# An antibody Fv against a helix-turn-helix regulator

A lysine at the end of a helix stands out in this site, offering a binder a positive tip, a long aliphatic stem and a backbone open to hydrogen bonding. It belongs to a helix-turn-helix transcriptional regulator from Coriobacteriia, shown here as a sequence that may be just one domain. Every structure and outcome below is computed, and none rests on a binding measurement.

Target: MTNFKKAVGHRIRVARTDARMTQEDLAKASGVSPTGIVNIENGYSSPTLENAYKIAKAIGCTVNDLCGWGQR

Starting antibody Fv: VH: QVQLQESGPGLVKPSQTLSLTCTVSGGSISDDLAEWSWIRQPPGKGLEWIGVINQNGYTKYSPSLKSRVSISWDTSKNQFSLKLSSVTPADTAVYYCARDEFLFYSWFIAYWGQGTMVTVSS VL: QSALTQPPSVSGTPGQSVTISCAGANNDPGALNYISWYQQLPGTAPKLMIYKVSNRPSGIPDRFSGSKSGNTASLTISGLQAEDEADYYCASRLKGGITVFGTGTKLTVL

Computed backbone of the complex, before any changes:
């Protein structure tokens, strides 16, 4: 029982901090609410596919990066 | 088909603010698959990225220009704009607006304006 | 800061193949994951030739190809033609949403 939500949330947090963005920066850039970002990063909710795309785009990575799939 | 057109003064005096507008047609500036960028090229030199505004109005800037640059938009006019403050002759360049495209693990600059020459001179 | 370094110039004769390199400033292959290539003919805006290392947009001749190995991306032009004489730039979108252009390469067709 891998907790997919926790893994994705962790990858988002790491990618965001590596890009030197606050959670508020990511919310503004992605259009996802500040509460939504907090819940997703903490593994309390999964992003929709659309929100995962918007988050990845805002950070400068891919949805595959957030899912833990390797680069090709 | 998306088209971009730069407009603004071709001559700016040192210490003033360079101000350009890009008018977008054939697509919405709020498109989730796009971001809108400014790029410049000094005469005889290479391309230099200035910055980008995304579909939510969030901006990112080149670290070397960040202190002097502001990009904004007017979604009702389908336009985005560049302001570069405290210009010097080193800011003389052709200025391009562009649409960055985001598709399936891809990023690329799909559409470029024609470019507008801005000369900084007394 | 990661920079993308290109040779200042390359040359070839019609019918030959030429390769233009695009190297990351340090040993960071991640900077090359999203490399795109642009052709700039004299007096014109750049034109997209290759995206995501090796993908060719519709309308771009298949004699233009891209590849990556290690910390270097490459644009190869086979069957070189006089109209290929131009400046060529690589570019990447880095983590954090920052774009960097390569230093540029002038291709001369002899």
């Amino acid at each position: 029982m891998t907790n997919f939500k926790k893994a994705v949330g962790h990858r988002i947090r790491v990618a965001r901090t590596d890009a030197r963005m606050t959670q508020e920066d990511l919310a503004k850039a992605s259009g996802v609410s500040p509460t939504g970002i907090v819940n997703i990063e903490n593994g309390y909710s999964s992003p929709t596919l659309e929100n995962a795309y918007k988050i990845a785009k805002a950070i400068g990575c891919t949805v595959n990066d957030l899912c833990g799939w390797g680069q090709r | 088909q998306v088209q971009l057109q730069e407009s603004g003064p071709g001559l700016v005096k040192p210490s003033q603010t360079l101000s350009l507008t890009c008018t977008v047609s054939g697509g919405s500036i709020s498109d989730d698959l796009a971001e809108w960028s400014w790029i410049r090229q000094p005469p005889g030199k290479g391309l230099e990225w200035i910055g980008v505004i995304n579909q939510n109005g969030y901006t990112k800037y080149s670290p070397s220009l960040k202190s002097r640059v502001s990009i904004s938009w007017d979604t009702s006019k389908n336009q985005f704009s560049l302001k570069l403050s405290s210009v010097t002759p080193a800011d003389t360049a052709v200025y391009y607006c562009a649409r960055d495209e985001f598709l399936f693990y891809s990023w690329f600059i799909a559409y470029w304006g024609q470019g507008t020459m801005v000369t900084v001179s007394s | 800061q990661s920079a993308l370094t290109q040779p200042p110039s390359v040359s070839g004769t019609p019918g030959q193949s030429v390769t233009i390199s695009c190297a990351g400033a340090n040993n960071d292959p991640g900077a090359l994951n999203y490399i795109s290539w642009y052709q700039q003919l004299p007096g014109t805006a750049p034109k997209l030739m290759i995206y995501k290392v090796s993908n060719r947009p519709s309308g771009i001749p298949d004699r233009f190809s891209g590849s990556k190995s290690g910390n270097t991306a490459s644009l190869t032009i086979s069957g070189l033609q006089a109209e290929d004489e131009a400046d060529y730039y690589c570019a990447s979108r880095l983590k954090g949403g920052i774009t960097v252009f390569g230093t540029g390469t002038k291709l001369t067709v002899l």

Binder residues are marked HC (heavy chain) or LC (light chain) and numbered sequentially along each chain, not by an antibody scheme. Unmarked residues belong to the target.

The lysine is K57. In the starting model, CDR-H1 and CDR-H3 gather around it and nearby Y53. CDR-H2 lies against a second helix, from D25 to S30, while CDR-L3 runs between D18 and I59. Each variant is built on the best design so far and compared with it.

## The K57 helix and CDR-L3

With HC L33->D + LC G97->Q, predicted binding is stronger. The leucine rests against Y53, whereas the aspartate forms a salt bridge with K57. LC Q97 packs against M21 and hydrogen-bonds to the A58 backbone, where glycine only grazes the target. The pose shifts, costing the hydrogen bonds from HC D32 to Y53 and HC Q55 to K57. Either substitution could account for the gain, and both are carried forward.

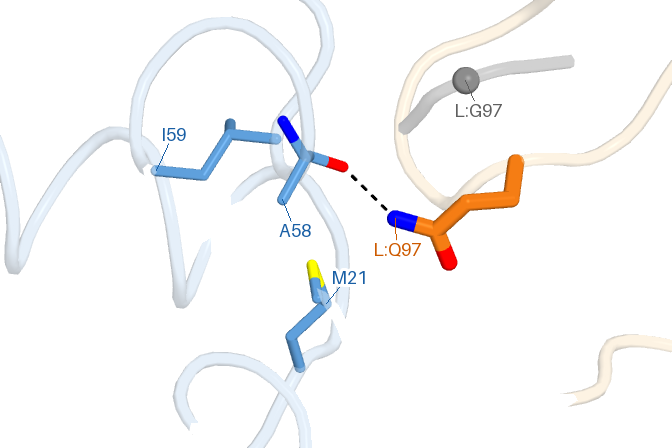
LC G97->Q beside M21, A58 and I59, with the old side chain gray, the new one orange and target residues blue. Each close-up shows one of several predicted models, with close polar atoms joined by dashes; some don't hold up in repeat predictions, and the text doesn't count them.

HC F102->W + LC K95->R weakens predicted binding. In CDR-H3, the phenylalanine lies against Y53 and K57; tryptophan stays on K57 but meets Y53 through a hydrogen bond instead. LC R95 rests on A19 just as lysine does, and LC Q97 leaves M21. Lost packing may be the cost, and the pair is dropped.

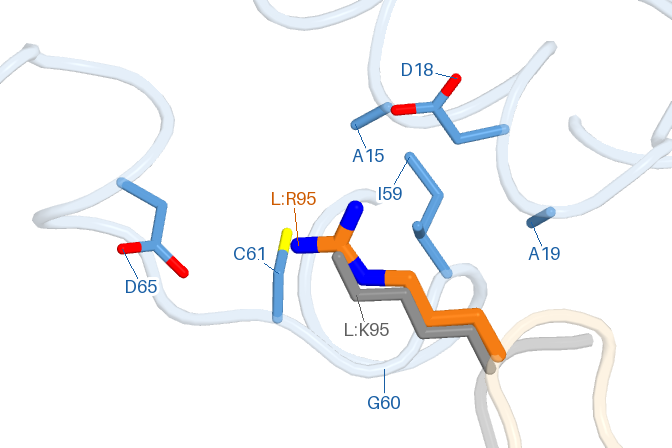
LC K95->R near D18, A19 and the stretch from I59 to C61.

## The A29 helix and the T62 edge

Predicted binding is weaker for HC Y58->W + HC Y105->R. The CDR-H2 tyrosine spans D25, K28 and A29, but tryptophan covers only K28 and A29. In CDR-H3, arginine keeps the contact with T62 and adds a salt bridge to D65, and LC K95 pairs with D18. These charge pairs apparently fail to offset the lost packing, which includes HC F102 on Y53.

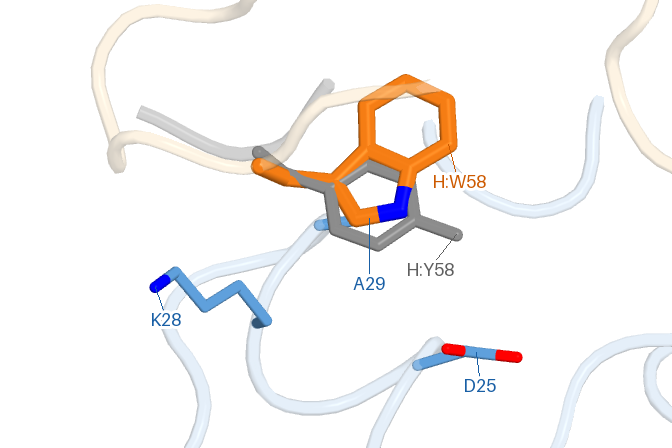
HC Y58->W against D25, K28 and A29.

HC N56->L + HC Y105->Q also gives weaker predicted binding. The CDR-H2 asparagine hydrogen-bonds to the A29 backbone, which a leucine side chain cannot do; it settles against S30 instead. Glutamine stays on T62, while LC Q97 loses M21. Exposed backbone at a helix end generally suits a polar partner, so the leucine is a plausible culprit, though it is not tested alone.

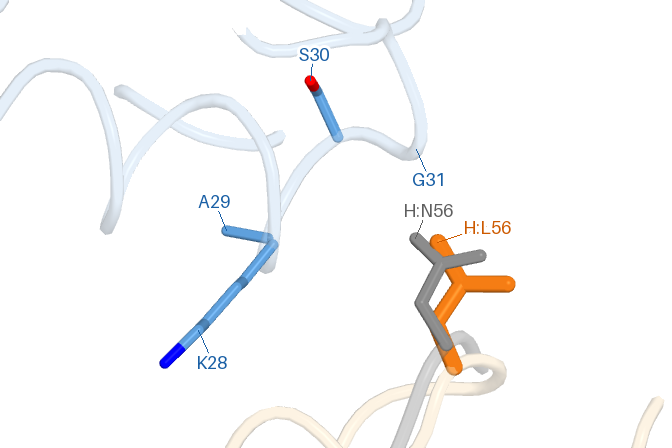
HC N56->L beside the stretch from K28 to G31.

For HC Y105->D + LC G96->T, predicted binding is weaker. Aspartate still touches T62. LC G96 makes a backbone-to-backbone hydrogen bond with I59, and threonine gives this up to lean on R20. Its neighbor LC Q97 loses both M21 and the bond to A58, suggesting that the cost lies partly in a displaced CDR-L3.

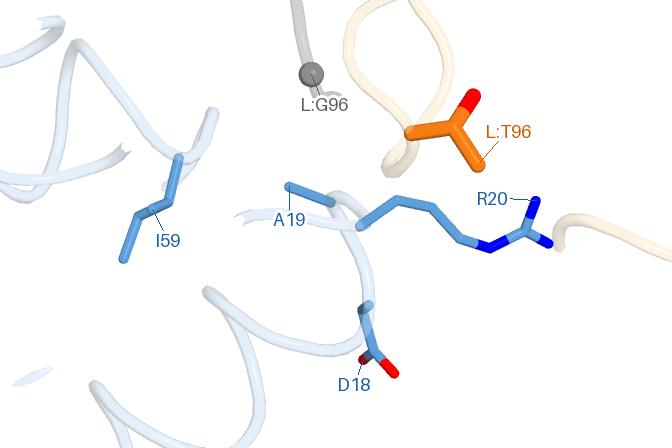
LC G96->T with D18, A19, R20 and I59.

HC Y58->M + LC Y34->K makes predicted binding far weaker. The variant cannot be placed reliably on the target, so its contacts are unknown. It lacks both the ring that covers D25, K28 and A29 and a CDR-L1 ring that only brushes G60 to T62. The former looks the greater loss, but the new lysine could also contribute.

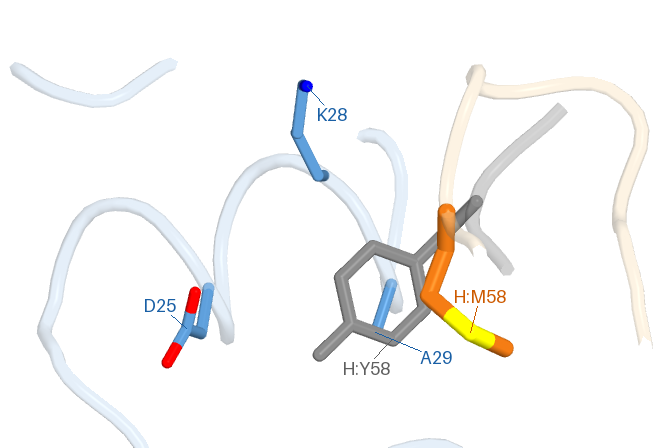
HC Y58->M at the surface formed by D25, K28 and A29.

LC K95->R alone leaves predicted binding about the same. Both long, positive side chains rest on A19, and the lysine is retained. This suggests that the earlier loss with HC F102->W came from the tryptophan or from the combination.

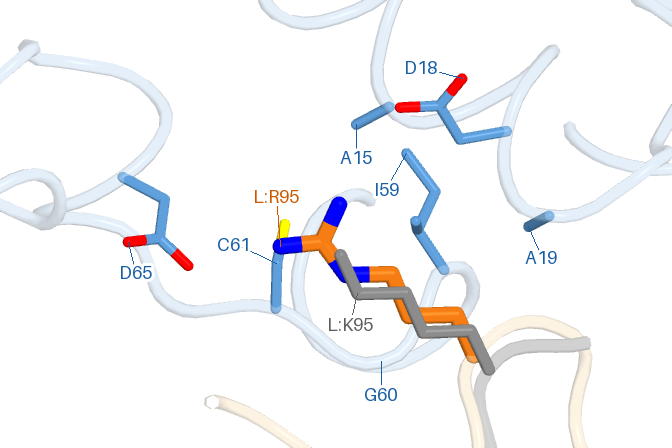
LC K95->R with D18, A19 and the neighboring I59 to C61 segment.

Predicted binding is far weaker with HC Y58->T + HC F102->Y, and no dependable pose emerges. Threonine is probably too short to span D25 to A29, while tyrosine adds a hydroxyl to the ring that lies on Y53 and K57. The two effects cannot be separated, but again a setback accompanies replacement of HC Y58.

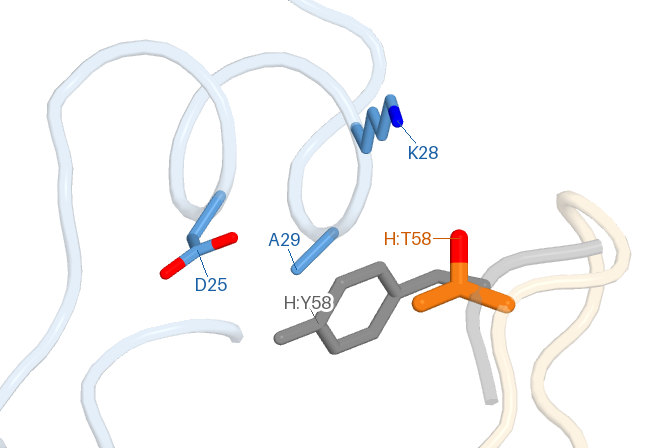
HC Y58->T next to D25, K28 and A29.

## Around K57 and the G60 turn

HC D33->M + HC N54->E leaves predicted binding much weaker. Here too the pose is uncertain, so only the original contacts offer clues. Methionine cannot keep the aspartate's salt bridge to K57. In CDR-H2, the asparagine hydrogen-bonds to the A29 backbone, and glutamate has no side-chain donor to offer a carbonyl there. Either loss could matter.

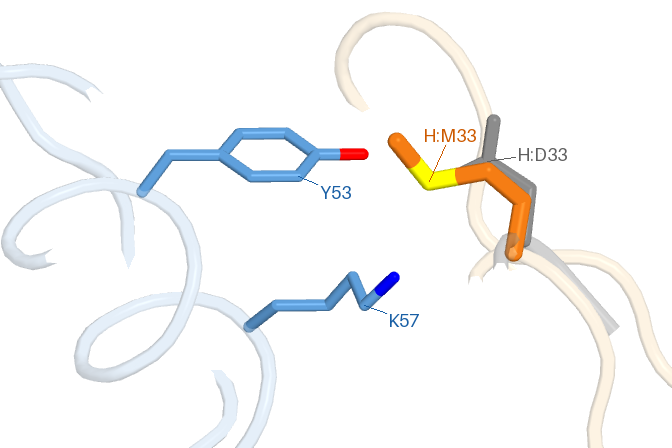
HC D33->M near Y53 and K57, with the variant laid onto the earlier design's pose.

HC Y105->G + LC G96->R strengthens predicted binding. Glycine gives up the tyrosine's packing on T62 and merely skims G60 to T62. Arginine trades the backbone bond with I59 for contact with R20, despite their like charges. Meanwhile HC W107 gains a hydrogen bond to the K57 backbone, HC Y58 reaches M21, and LC Q97 leaves M21 and moves its backbone contact from A58 to I59. Removing the ring may let CDR-H3 sit closer. This becomes the best design so far.

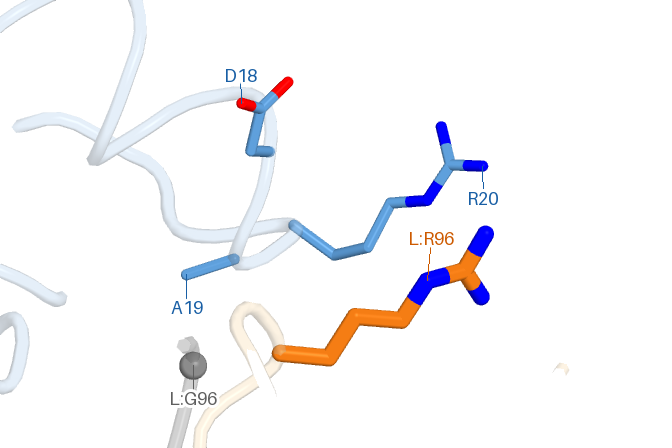
LC G96->R beside D18, A19 and R20, with the old binder laid onto the new pose.

With HC F102->M + HC G105->F, predicted binding is weaker. Methionine keeps the contacts with Y53 and K57, and the new phenylalanine lies across Y53, A56, C61 and T62. However, the HC D33 salt bridge and the HC W107 hydrogen bond to K57 both disappear. The added packing seems to come at the expense of more useful polar contacts.

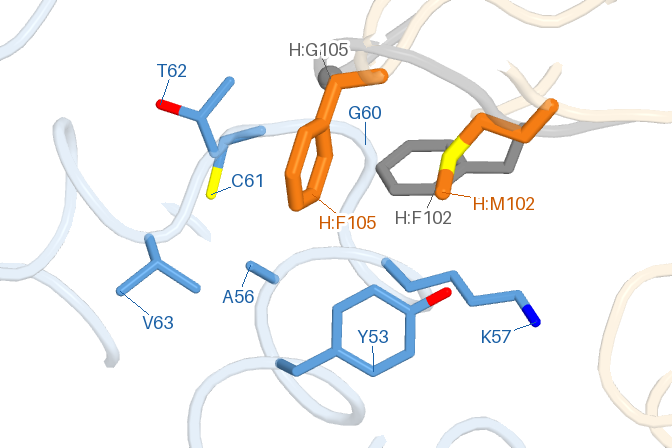
HC F102->M + HC G105->F among Y53, A56, K57 and G60 to V63.

Predicted binding is essentially unchanged by HC F104->L + LC R96->G, which is not adopted. Either residue at HC 104 scarcely reaches T62. Glycine at LC 96 removes both the packing and the repulsion at R20, and LC Q97 returns from I59 to M21 and A58. Since the arginine appears dispensable here, HC G105 is the likelier source of the earlier gain.

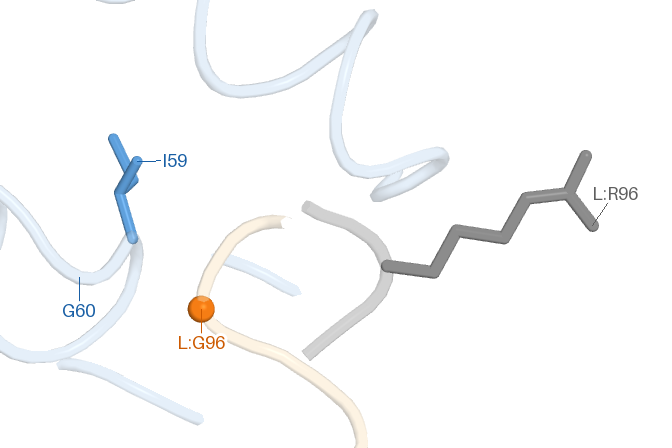
LC R96->G near I59 and G60, with the old binder laid onto the new pose.

HC F102->L + HC G105->L produces far weaker predicted binding. HC L102 loses Y53 and hardly reaches K57, while HC L105 rests on T62. HC W107 loses both its packing and its hydrogen bond at K57, and HC D33 loses a hydrogen bond to Y53. Again, removing the ring at HC 102 while filling HC 105 appears to loosen the hold on this helix.

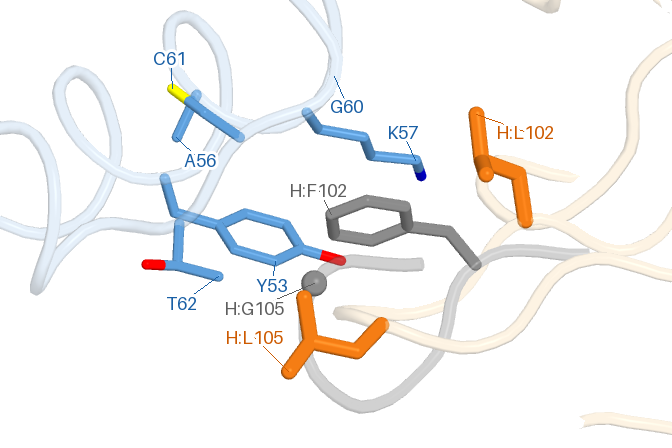
HC F102->L + HC G105->L with Y53, A56, K57 and G60 to T62.

## The rim of the site and the CDR-H3 center

HC D32->Y + HC K60->V yields weaker predicted binding. The CDR-H1 tyrosine keeps the backbone hydrogen bond to K57 and adds packing on Y53 and K54. In CDR-H2, valine loses the lysine's faint contact with A19 and R20. Elsewhere, HC Y58 leaves M21 and LC Q97 stops packing on I59. Those losses may matter, as may removing a negative charge near K57, but the contacts give no clear cause.

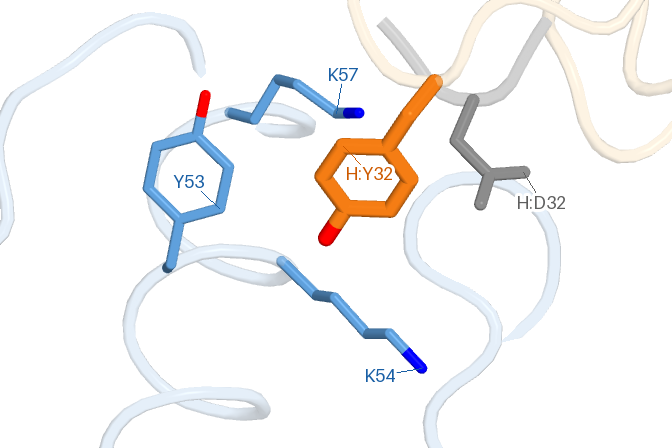
HC D32->Y beside Y53, K54 and K57.

On this background, LC K95->R makes no real difference to predicted binding. Lysine just grazes D18 and A19, and arginine only D18, so neither has much to work with. Lysine stays.

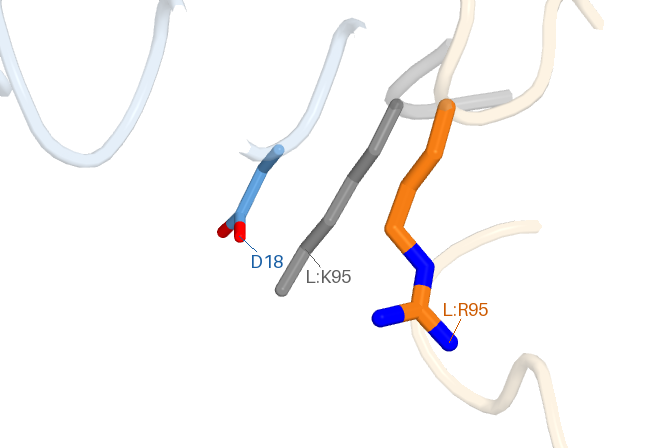
LC K95->R near D18.

Predicted binding also holds level with LC Y34->F. Either ring makes only glancing contact with G60, suggesting that the hydroxyl contributes little. The tyrosine is kept.

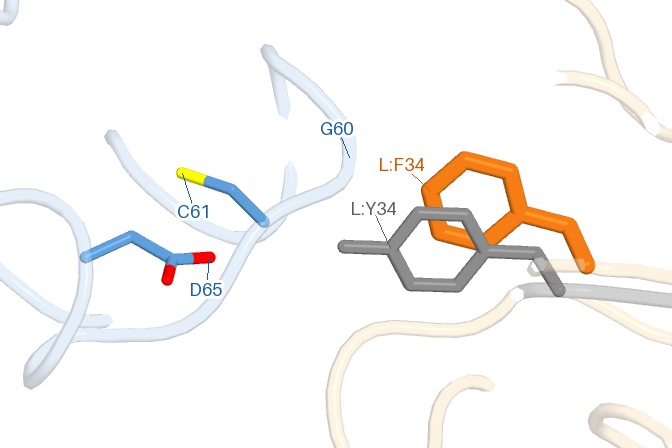
LC Y34->F with G60, C61 and D65.

With HC E35->T + HC F102->W, predicted binding is stronger, and both substitutions are carried forward. Neither residue at HC 35 in CDR-H1 has a lasting target contact in these models. Tryptophan packs against Y53 and K57 and extends to G60. LC R96 moves from R20 onto I59 and G60, while LC K95 now lies near the charge of R20. Tryptophan was part of a weaker variant earlier, so it may need the room left by HC G105 or HC T35; the threonine could also help in its own right.

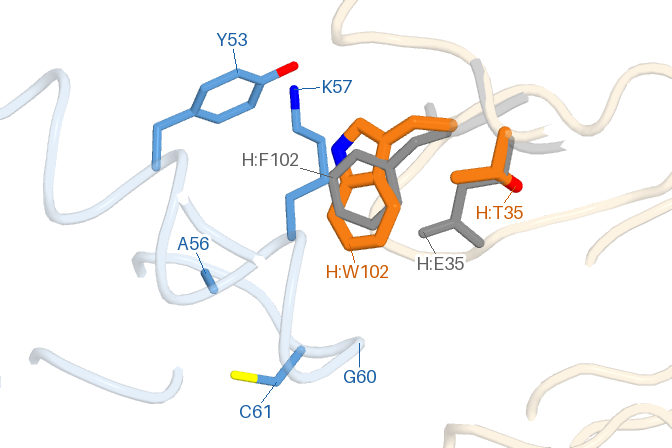
HC E35->T + HC F102->W with Y53, A56, K57, G60 and C61.

LC K95->R now gives stronger predicted binding and is kept. Lysine sits near R20 with only a like charge to offer. Arginine has the same charge but also packs against R20, and its flat guanidinium group can stack on another arginine, which may explain the gain. The substitution that was neutral twice before seems to help once the loop has moved.

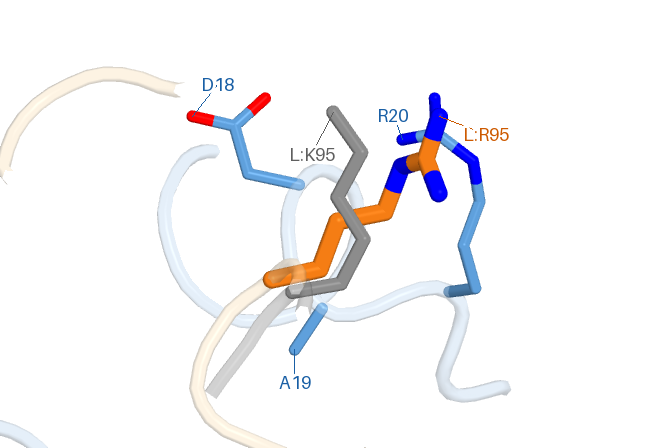
LC K95->R beside D18, A19 and R20.

## What this target wants

That last variant is the best design overall, with a confidently modelled interface and far stronger predicted binding than the start. It carries HC L33->D + HC E35->T + HC F102->W + HC Y105->G + LC K95->R + LC G96->R + LC G97->Q.

Final design: VH: QVQLQESGPGLVKPSQTLSLTCTVSGGSISDDDATWSWIRQPPGKGLEWIGVINQNGYTKYSPSLKSRVSISWDTSKNQFSLKLSSVTPADTAVYYCARDEWLFGSWFIAYWGQGTMVTVSS VL: QSALTQPPSVSGTPGQSVTISCAGANNDPGALNYISWYQQLPGTAPKLMIYKVSNRPSGIPDRFSGSKSGNTASLTISGLQAEDEADYYCASRLRRQITVFGTGTKLTVL

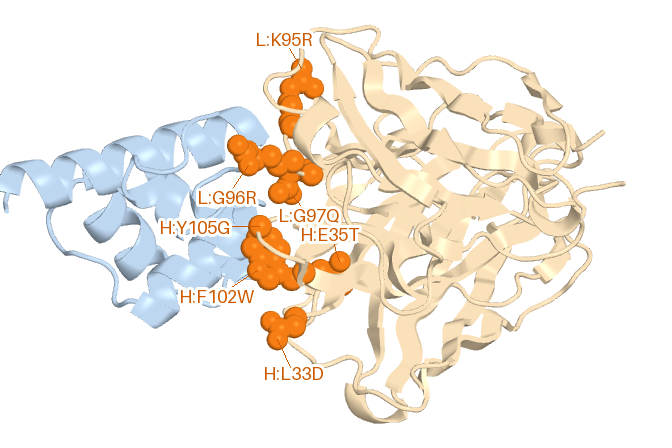
The whole final complex, with the target pale blue, the binder pale orange and side chains that differ from the start as orange spheres.

The predictions favor a binder that engages every part of K57. HC D33 pairs with its charge and hydrogen-bonds to Y53, the HC D32 backbone adds a hydrogen bond, and HC W107 packs against the lysine while bonding to its backbone. A large aromatic at HC 102 covers Y53, K57, G60 and C61, with tryptophan favored in the company of HC G105 and HC T35.

On the other helix, the models favor tyrosine at HC 58, spread over M21, D25, K28 and A29, and asparagines at HC 54 and HC 56 bonding to the backbone around A29. In CDR-L3, they favor glutamine at LC 97 for the A58 and I59 backbone, and arginine at LC 95 once it can lie against R20. LC R96 covers I59 to C61 and bonds to the G60 backbone, although its own contribution is unproven.

The predictions argue against replacing HC Y58, removing the polar groups at HC 33 or HC 56, placing an acid at HC 54, or restoring bulk at HC 105 while making HC 102 aliphatic. These lessons come from paired substitutions, so each is an inference. New packing or salt bridges at the rim are best avoided when they come at the cost of the contacts around K57 and A29.